The target is a bacterial type II toxin-antitoxin system toxin of the PemK/MazF family.

Target sequence: MPAKPRRGEVVLVPFPFADLTATKVRPALILSSALYHRTEPDLIVAAITSHVNAHQGPTDYLLQEWQQAGLVAPSLVKVSLATLEPGLVRHRLGHLAARDLREVERKLKLALEL

Starting minibinder: MKKDDFSFKEVYVEDLEELIPYYSKKQIEKAIRVLKKMIKENPKNSGYAEYLLELFEEALKAKQ

This is the structural model for those sequences.
């Protein structure tokens, strides 16, 4: 098994975030830093959704380069955060383009008032 | 979406596992063709397309 997915990597996970109606396989963005990965057993992730026509809040981010991220449709990153055991990662899909990751970081700072 | 067509832009991709049994054989065949093209064009970032392809191929067998 290779090392933990790194910040900016997109993965496929079987665990729902805030949606507790059913377990689904969903894409997620790795947010946790290298420092976090060296000192903690888990990953911190943000939800990714293809529901891009739903009402977008001020902390949502529409990916510019969804194909580079390894997705199959236009997709939105939500600041809907969870911790995840690394063994639950089913697939590594891709990596956000640098400008997409910078914008997600800006949205995260906004959501957390940092 | 038309009865005999399929587009990943017109669906909630995260919901597909629940919806695939209700698609027509032609819709499933179209989805398979699109996914195979995605995999061929970008094999480094093909994990989601490969996962979905497996689901659609199983569903096609169920319609035979």
């Amino acid at each position: 098994m290779p090392a933990k997915p790194r910040r900016g990597e997109v993965v496929l996970v079987p665990f729902p975030f805030a949606d507790l109606t059913a377990t689904k396989v969903r894409p997620a963005l790795i947010l946790s830093s290298a420092l976090y990965h060296r000192t903690e057993p888990d990953l911190i992730v943000a939800a990714i959704t293809s529901h891009v026509n739903a009402h977008q809040g001020p902390t949502d981010y529409l990916l510019q380069e969804w194909q580079q991220a390894g997705l199959v449709a236009p997709s939105l990153v939500k600041v809907s955060l969870a911790t995840l055991e690394p063994g639950l990662v089913r697939h590594r899909l891709g990596h956000l383009a640098a400008r997409d990751l910078r914008e997600v970081e800006r949205k995260l700072k906004l959501a957390l008032e940092l | 979406m038309k009865k005999d067509d399929f587009s990943f832009k017109e669906v909630y991709v995260e919901d597909l596992e629940e919806l695939i049994p209700y698609y027509s054989k032609k819709q499933i065949e179209k989805a398979i063709r699109v996914l195979k093209k995605m995999i061929k064009e970008n094999p480094k970032n093909s994990g989601y397309a490969e996962y979905l392809l497996e689901l659609f191929e199983e569903a096609l067998k169920a319609k035979q």

All structures and outcomes here are computational predictions, and no effect on binding has been measured by experiment.

Q: What happens when the binder's valine 13 is swapped to alanine?

A: The mutant ranks far worse than the starting design, our first template. Val13, in the first helix, rests against the target's Ser50 and Val72 and makes a backbone hydrogen bond to Ser50. With alanine the binder cannot be placed reliably, so the branched side chain probably helps seat that backbone.

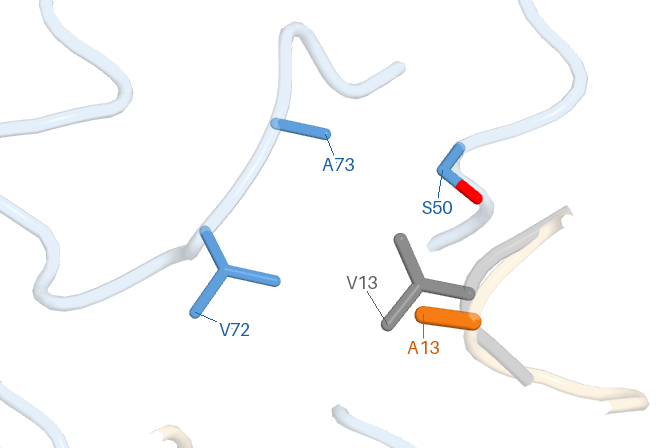
Valine 13 to alanine near Ser50 and Val72, with the old side chain gray, the new one orange and target residues blue. The close-ups each come from a single predicted structure, whose polar contacts are dashed; only those that persist from model to model count as bonds in the text.

Q: What about tyrosine 48 to tryptophan with leucine 52 to glycine, both in the third helix?

A: The pair comes out far behind in the prediction. Tyr48 lies against the target's hydrophobic Leu12, Pro27, Leu71, Val72 and Leu93, and Leu52 also meets Val72. The mutant has no dependable docked structure. A bulkier ring might fit poorly, and glycine can loosen a helix, but this mutant cannot separate the two.

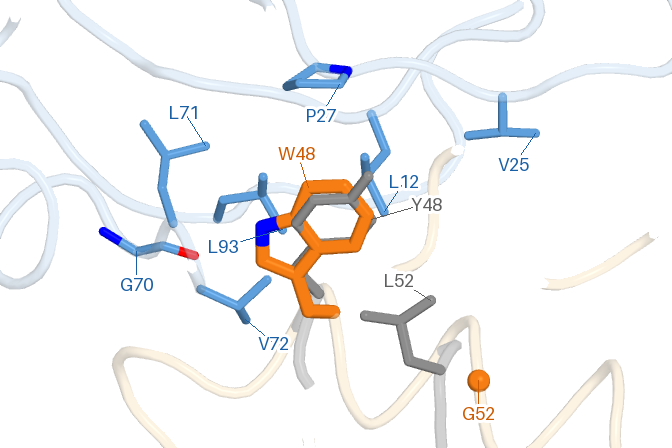
Tyrosine 48 to tryptophan and leucine 52 to glycine, near the target's Leu12, Pro27, Leu71, Val72 and Leu93.

Q: How does tyrosine 12 to aspartate fare, in the loop before the first helix?

A: It ranks better and becomes the template. Tyrosine leans on the target's His51; aspartate keeps that contact and adds a hydrogen bond. The bond may help, as may shedding the large ring.

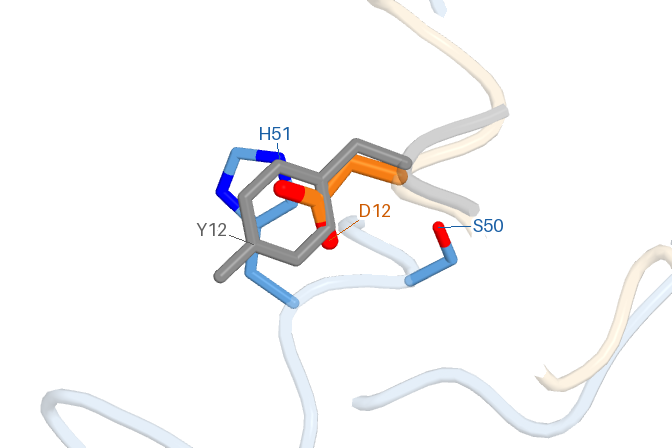
Tyrosine 12 to aspartate beside the target's Ser50 and His51.

Q: Suppose we combine glutamate 17 to glutamine with leucine 35 to tryptophan?

A: This mutant ranks far worse. In the first helix, Glu17 only grazes the target's Val25, whereas Gln17 bonds to its backbone and meets the target's Lys24. Position 35, in the second helix, has no lasting target contact either way. Meanwhile, the binder's Lys9 leaves the target's Pro74, and its Val11 loses a backbone hydrogen bond to Ser50. Tryptophan might disturb the binder's fold, but neither swap is isolated.

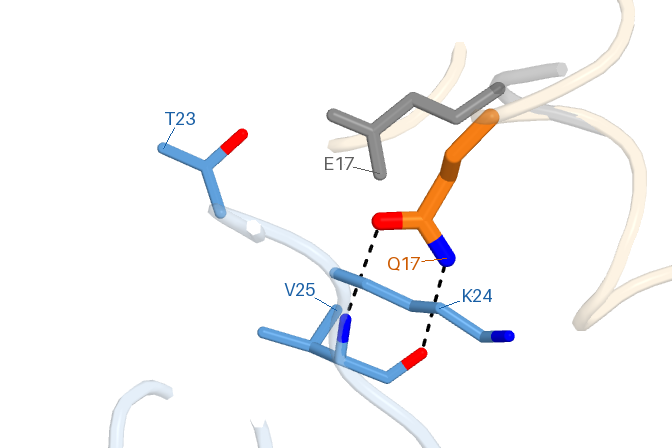
Glutamate 17 to glutamine near the target's Lys24 and Val25.

Q: And phenylalanine 8 to tyrosine with alanine 49 to leucine?

A: These land far behind in the prediction. Phe8, in a loop, presses on the target's Val72, which Ala49 in the third helix just brushes. The mutant's placement is too uncertain to read. Both swaps add bulk near that valine, so crowding is plausible.

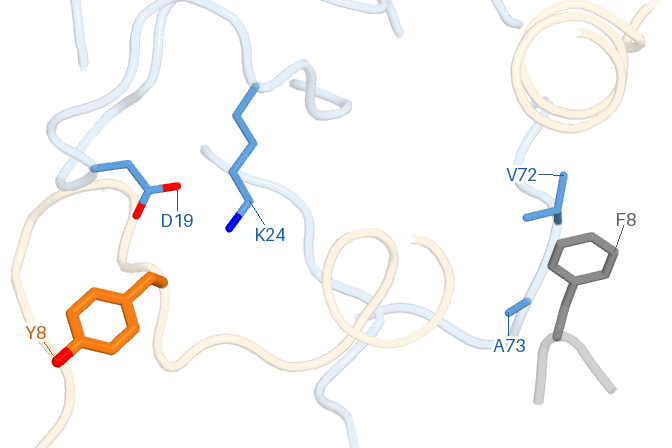
Phenylalanine 8 to tyrosine near the target's Val72 and Ala73, with the mutant overlaid on the template's pose.

Q: What do glycine 47 to lysine and tyrosine 51 to phenylalanine do to the third helix?

A: Together they come out ahead in the prediction, and both enter the template. Gly47 hardly reaches the target's His91 and Leu93, while Lys47 lies against His91. Phe51 keeps tyrosine's contacts with the target's Leu12 and Val25. Lysine favors a helix more than glycine does, and dropping a hydroxyl may suit those greasy partners; either could account for the gain.

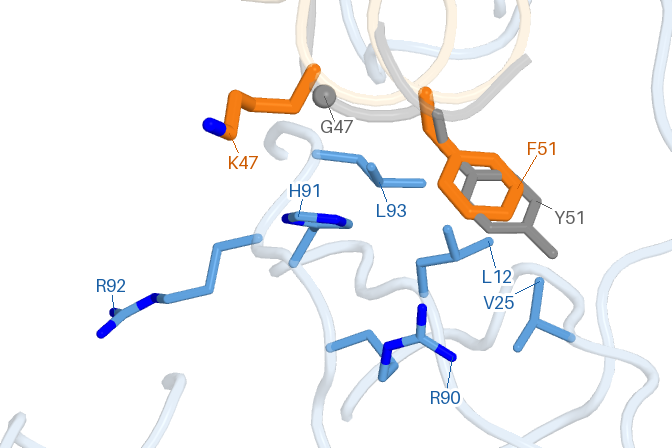
Glycine 47 to lysine and tyrosine 51 to phenylalanine, near the target's Leu12, Val25, His91 and Leu93.

Q: Does asparagine 42 to serine make a difference?

A: It ranks about level, and the template stands. This loop asparagine only skims the target's Gln67, and serine makes no consistent contact, so little seems to depend on it.

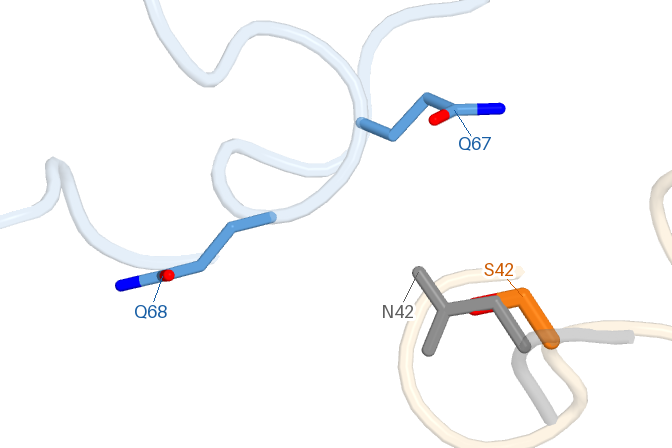
Asparagine 42 to serine near the target's Gln67 and Gln68.

Q: Where does glutamate 14 to tyrosine, in the first helix, leave us?

A: Far behind in the prediction. Glu14 forms a salt bridge with the target's Arg26 and hydrogen bonds with Thr49 and Ser50. Tyrosine touches Arg26, Pro27, Ile48 and Thr49 and bonds to the backbone of the last two, but gives up the salt bridge and the Ser50 bonds. The binder's Asp12, Val13 and Tyr48 also lose their respective links to His51, Val72 and Leu71. A large neutral ring apparently cannot stand in for the carboxylate.

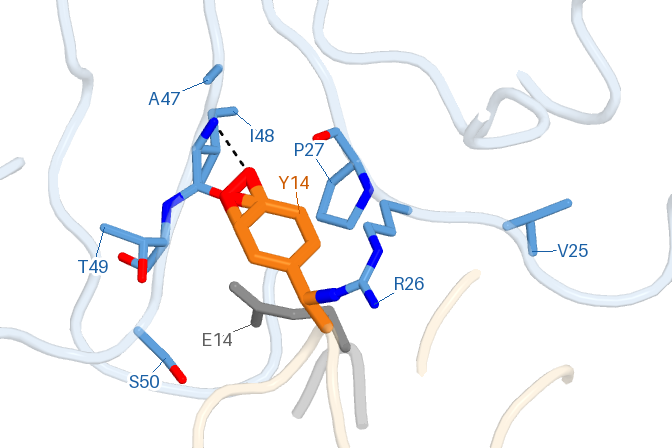
Glutamate 14 to tyrosine among the target's Arg26, Pro27, Ile48, Thr49 and Ser50.

Q: What if we swap phenylalanine 51 to methionine?

A: The mutant ranks worse. Methionine keeps the target's Leu12 but trades Val25 for His91, while the binder's Lys47 gains Leu93. A flat ring probably spans Leu12 and Val25 better than a flexible chain does.

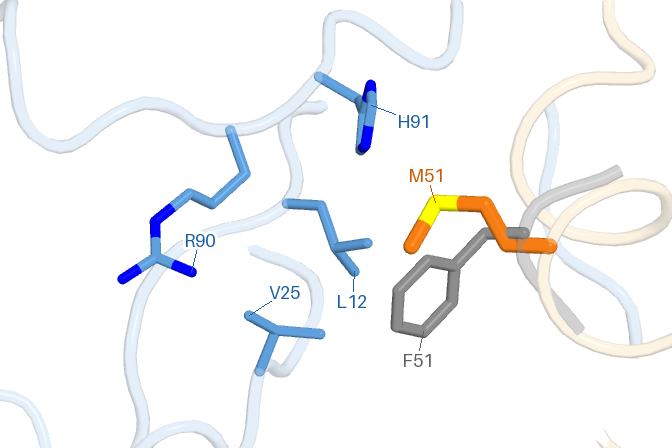
Phenylalanine 51 to methionine near the target's Leu12, Val25 and His91.

Q: How about tyrosine 48 to leucine with leucine 52 to alanine?

A: This pair ranks far worse, and no trustworthy binding position emerges. Both side chains shrink, which probably leaves the target's hydrophobic patch around Val72 underfilled, though we cannot divide the cost between them.

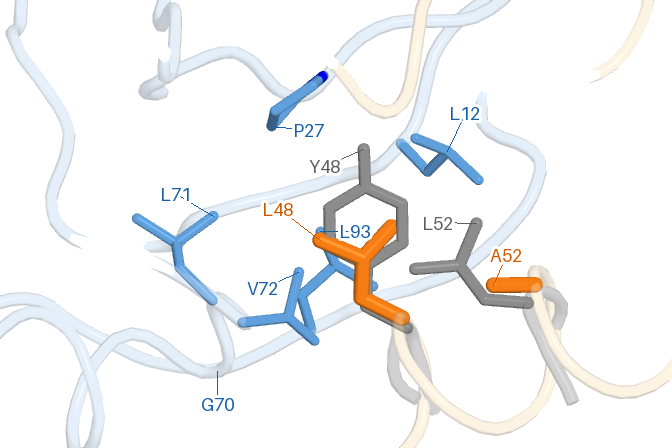
Tyrosine 48 to leucine and leucine 52 to alanine, near the target's Leu12, Pro27, Leu71, Val72 and Leu93.

Q: What comes of phenylalanine 8 to isoleucine?

A: It falls behind in the prediction. Both residues touch the target's Val72, so the contacts alone do not explain it. The broader ring may cover that valine more fully.

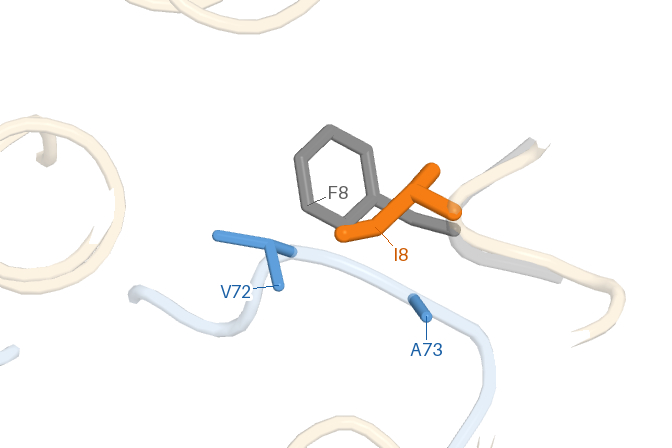
Phenylalanine 8 to isoleucine beside the target's Val72 and Ala73.

Q: Now take glutamate 14 to arginine with lysine 47 to alanine. What follows?

A: The mutant comes out far behind in the prediction. Arg14 still bonds to the target's Thr49, but loses the Ser50 bonds and puts a positive charge beside Arg26. Ala47 retains only a glancing contact with His91. The binder's Asp12 switches its bond from His51 to Thr49, and its Glu17 meets the target's Lys24. Charge repulsion is a likely cost, although the alanine may contribute.

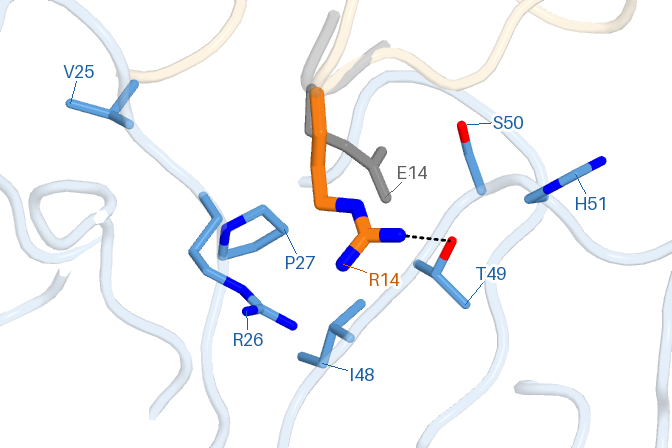
Glutamate 14 to arginine near the target's Arg26, Thr49 and Ser50.

Q: Does leucine 52 to phenylalanine shift the ranking?

A: Hardly at all, so the template keeps leucine. Both side chains meet the target's Val72, although the binder's Val11 loses its backbone bond to Ser50. There seems to be room for either large hydrophobic residue.

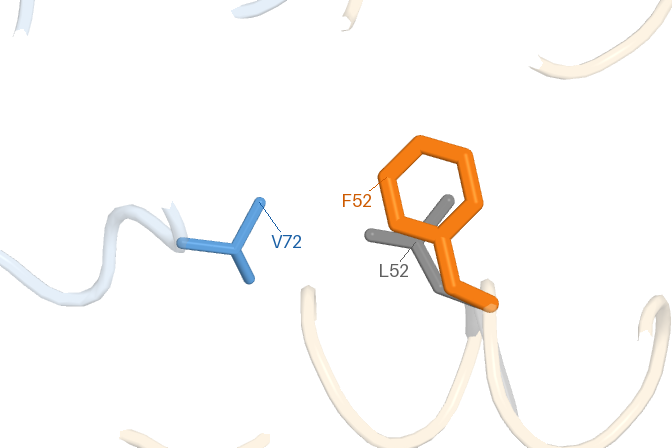
Leucine 52 to phenylalanine beside the target's Val72.

Q: What does tyrosine 48 to tryptophan do by itself?

A: It ranks worse. Tryptophan meets the same hydrophobic target residues as tyrosine, so its partners offer no explanation. The larger ring perhaps fits among them less comfortably.

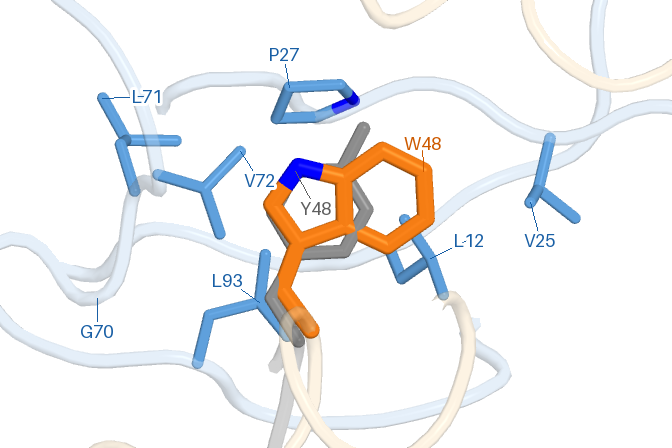
Tyrosine 48 to tryptophan among the target's Leu12, Pro27, Leu71, Val72 and Leu93.

Q: And if we swap aspartate 12 to glycine?

A: The mutant comes out ahead in the prediction and takes over as the template. Glycine gives up aspartate's hydrogen bond and scarcely contacts the target's Ser50 and His51, but the binder's Asp15 now bonds to His51. From tyrosine to aspartate to glycine, each smaller residue ranks better, suggesting that space or loop freedom matters more here than a direct bond.

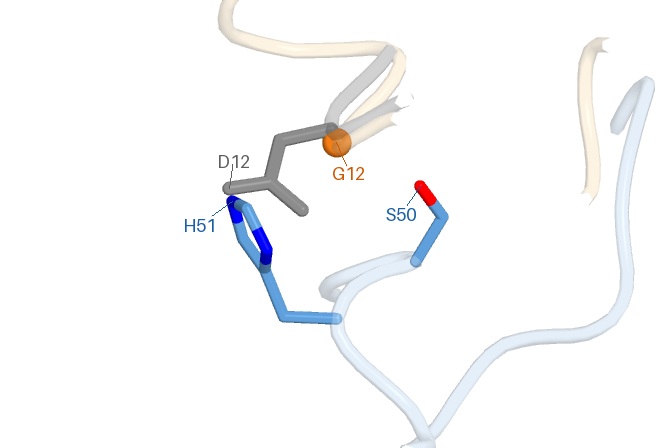
Aspartate 12 to glycine beside the target's Ser50 and His51.

Q: How do phenylalanine 8 to isoleucine and phenylalanine 51 to valine fare together?

A: They rank far worse. Ile8 moves from the target's Val72 to Ala73, and Val51 keeps Leu12 but trades Val25 for His91. The binder's Glu14 gains a bond to Ser50 and its Lys47 meets His91 and Leu93, yet Lys9 leaves Pro74 and Val11 loses its backbone bond to Ser50. Isoleucine ranks worse alone, and removing a second ring probably adds to the cost.

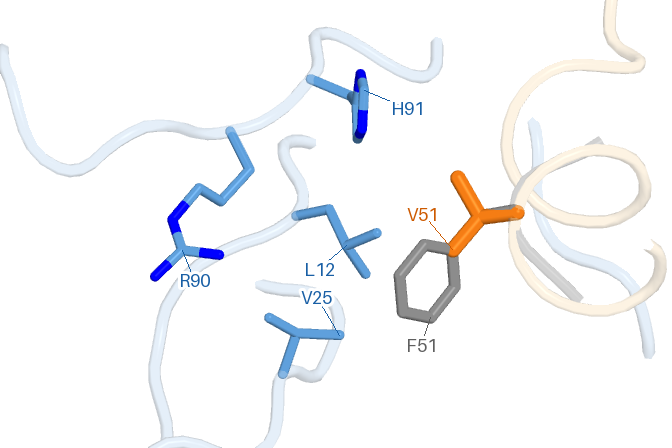
Phenylalanine 51 to valine near the target's Leu12, Val25 and His91.

The best design carries tyrosine 12 to glycine, glycine 47 to lysine and tyrosine 51 to phenylalanine. It ranks far better than the start, with a confidently predicted interface.

Final minibinder: MKKDDFSFKEVGVEDLEELIPYYSKKQIEKAIRVLKKMIKENPKNSKYAEFLLELFEEALKAKQ

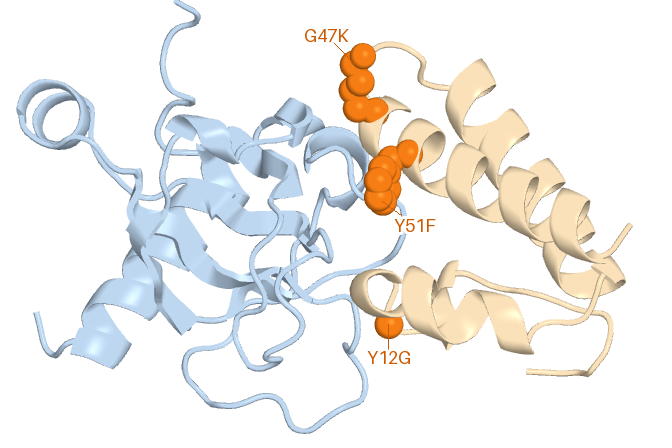
The final complex, with the target pale blue, the binder pale orange and side chains that differ from the start as orange spheres.

So what does this target want? The predictions favor hydrophobic cover for its Val72 and the nearby patch: on the binder, phenylalanine at 8, valine at 13, tyrosine at 48 and leucine or phenylalanine at 52, with a ring at 51 spanning the target's Leu12 and Val25. Lys47 and Phe51 are favored as a pair.

On the polar side, they favor backbone bonds from the binder's Val11 and Val13 to Ser50, glutamate at 14 beside Thr49 and Ser50, and glycine at 12. In the final model, the binder's Asp15 pairs with Arg26 and His51, and its Glu18 with Lys24. The predictions argue against trimming Val13, removing the rings at 8 or 51, enlarging Tyr48, or replacing Glu14 with a bulky neutral residue or, probably, a positive one.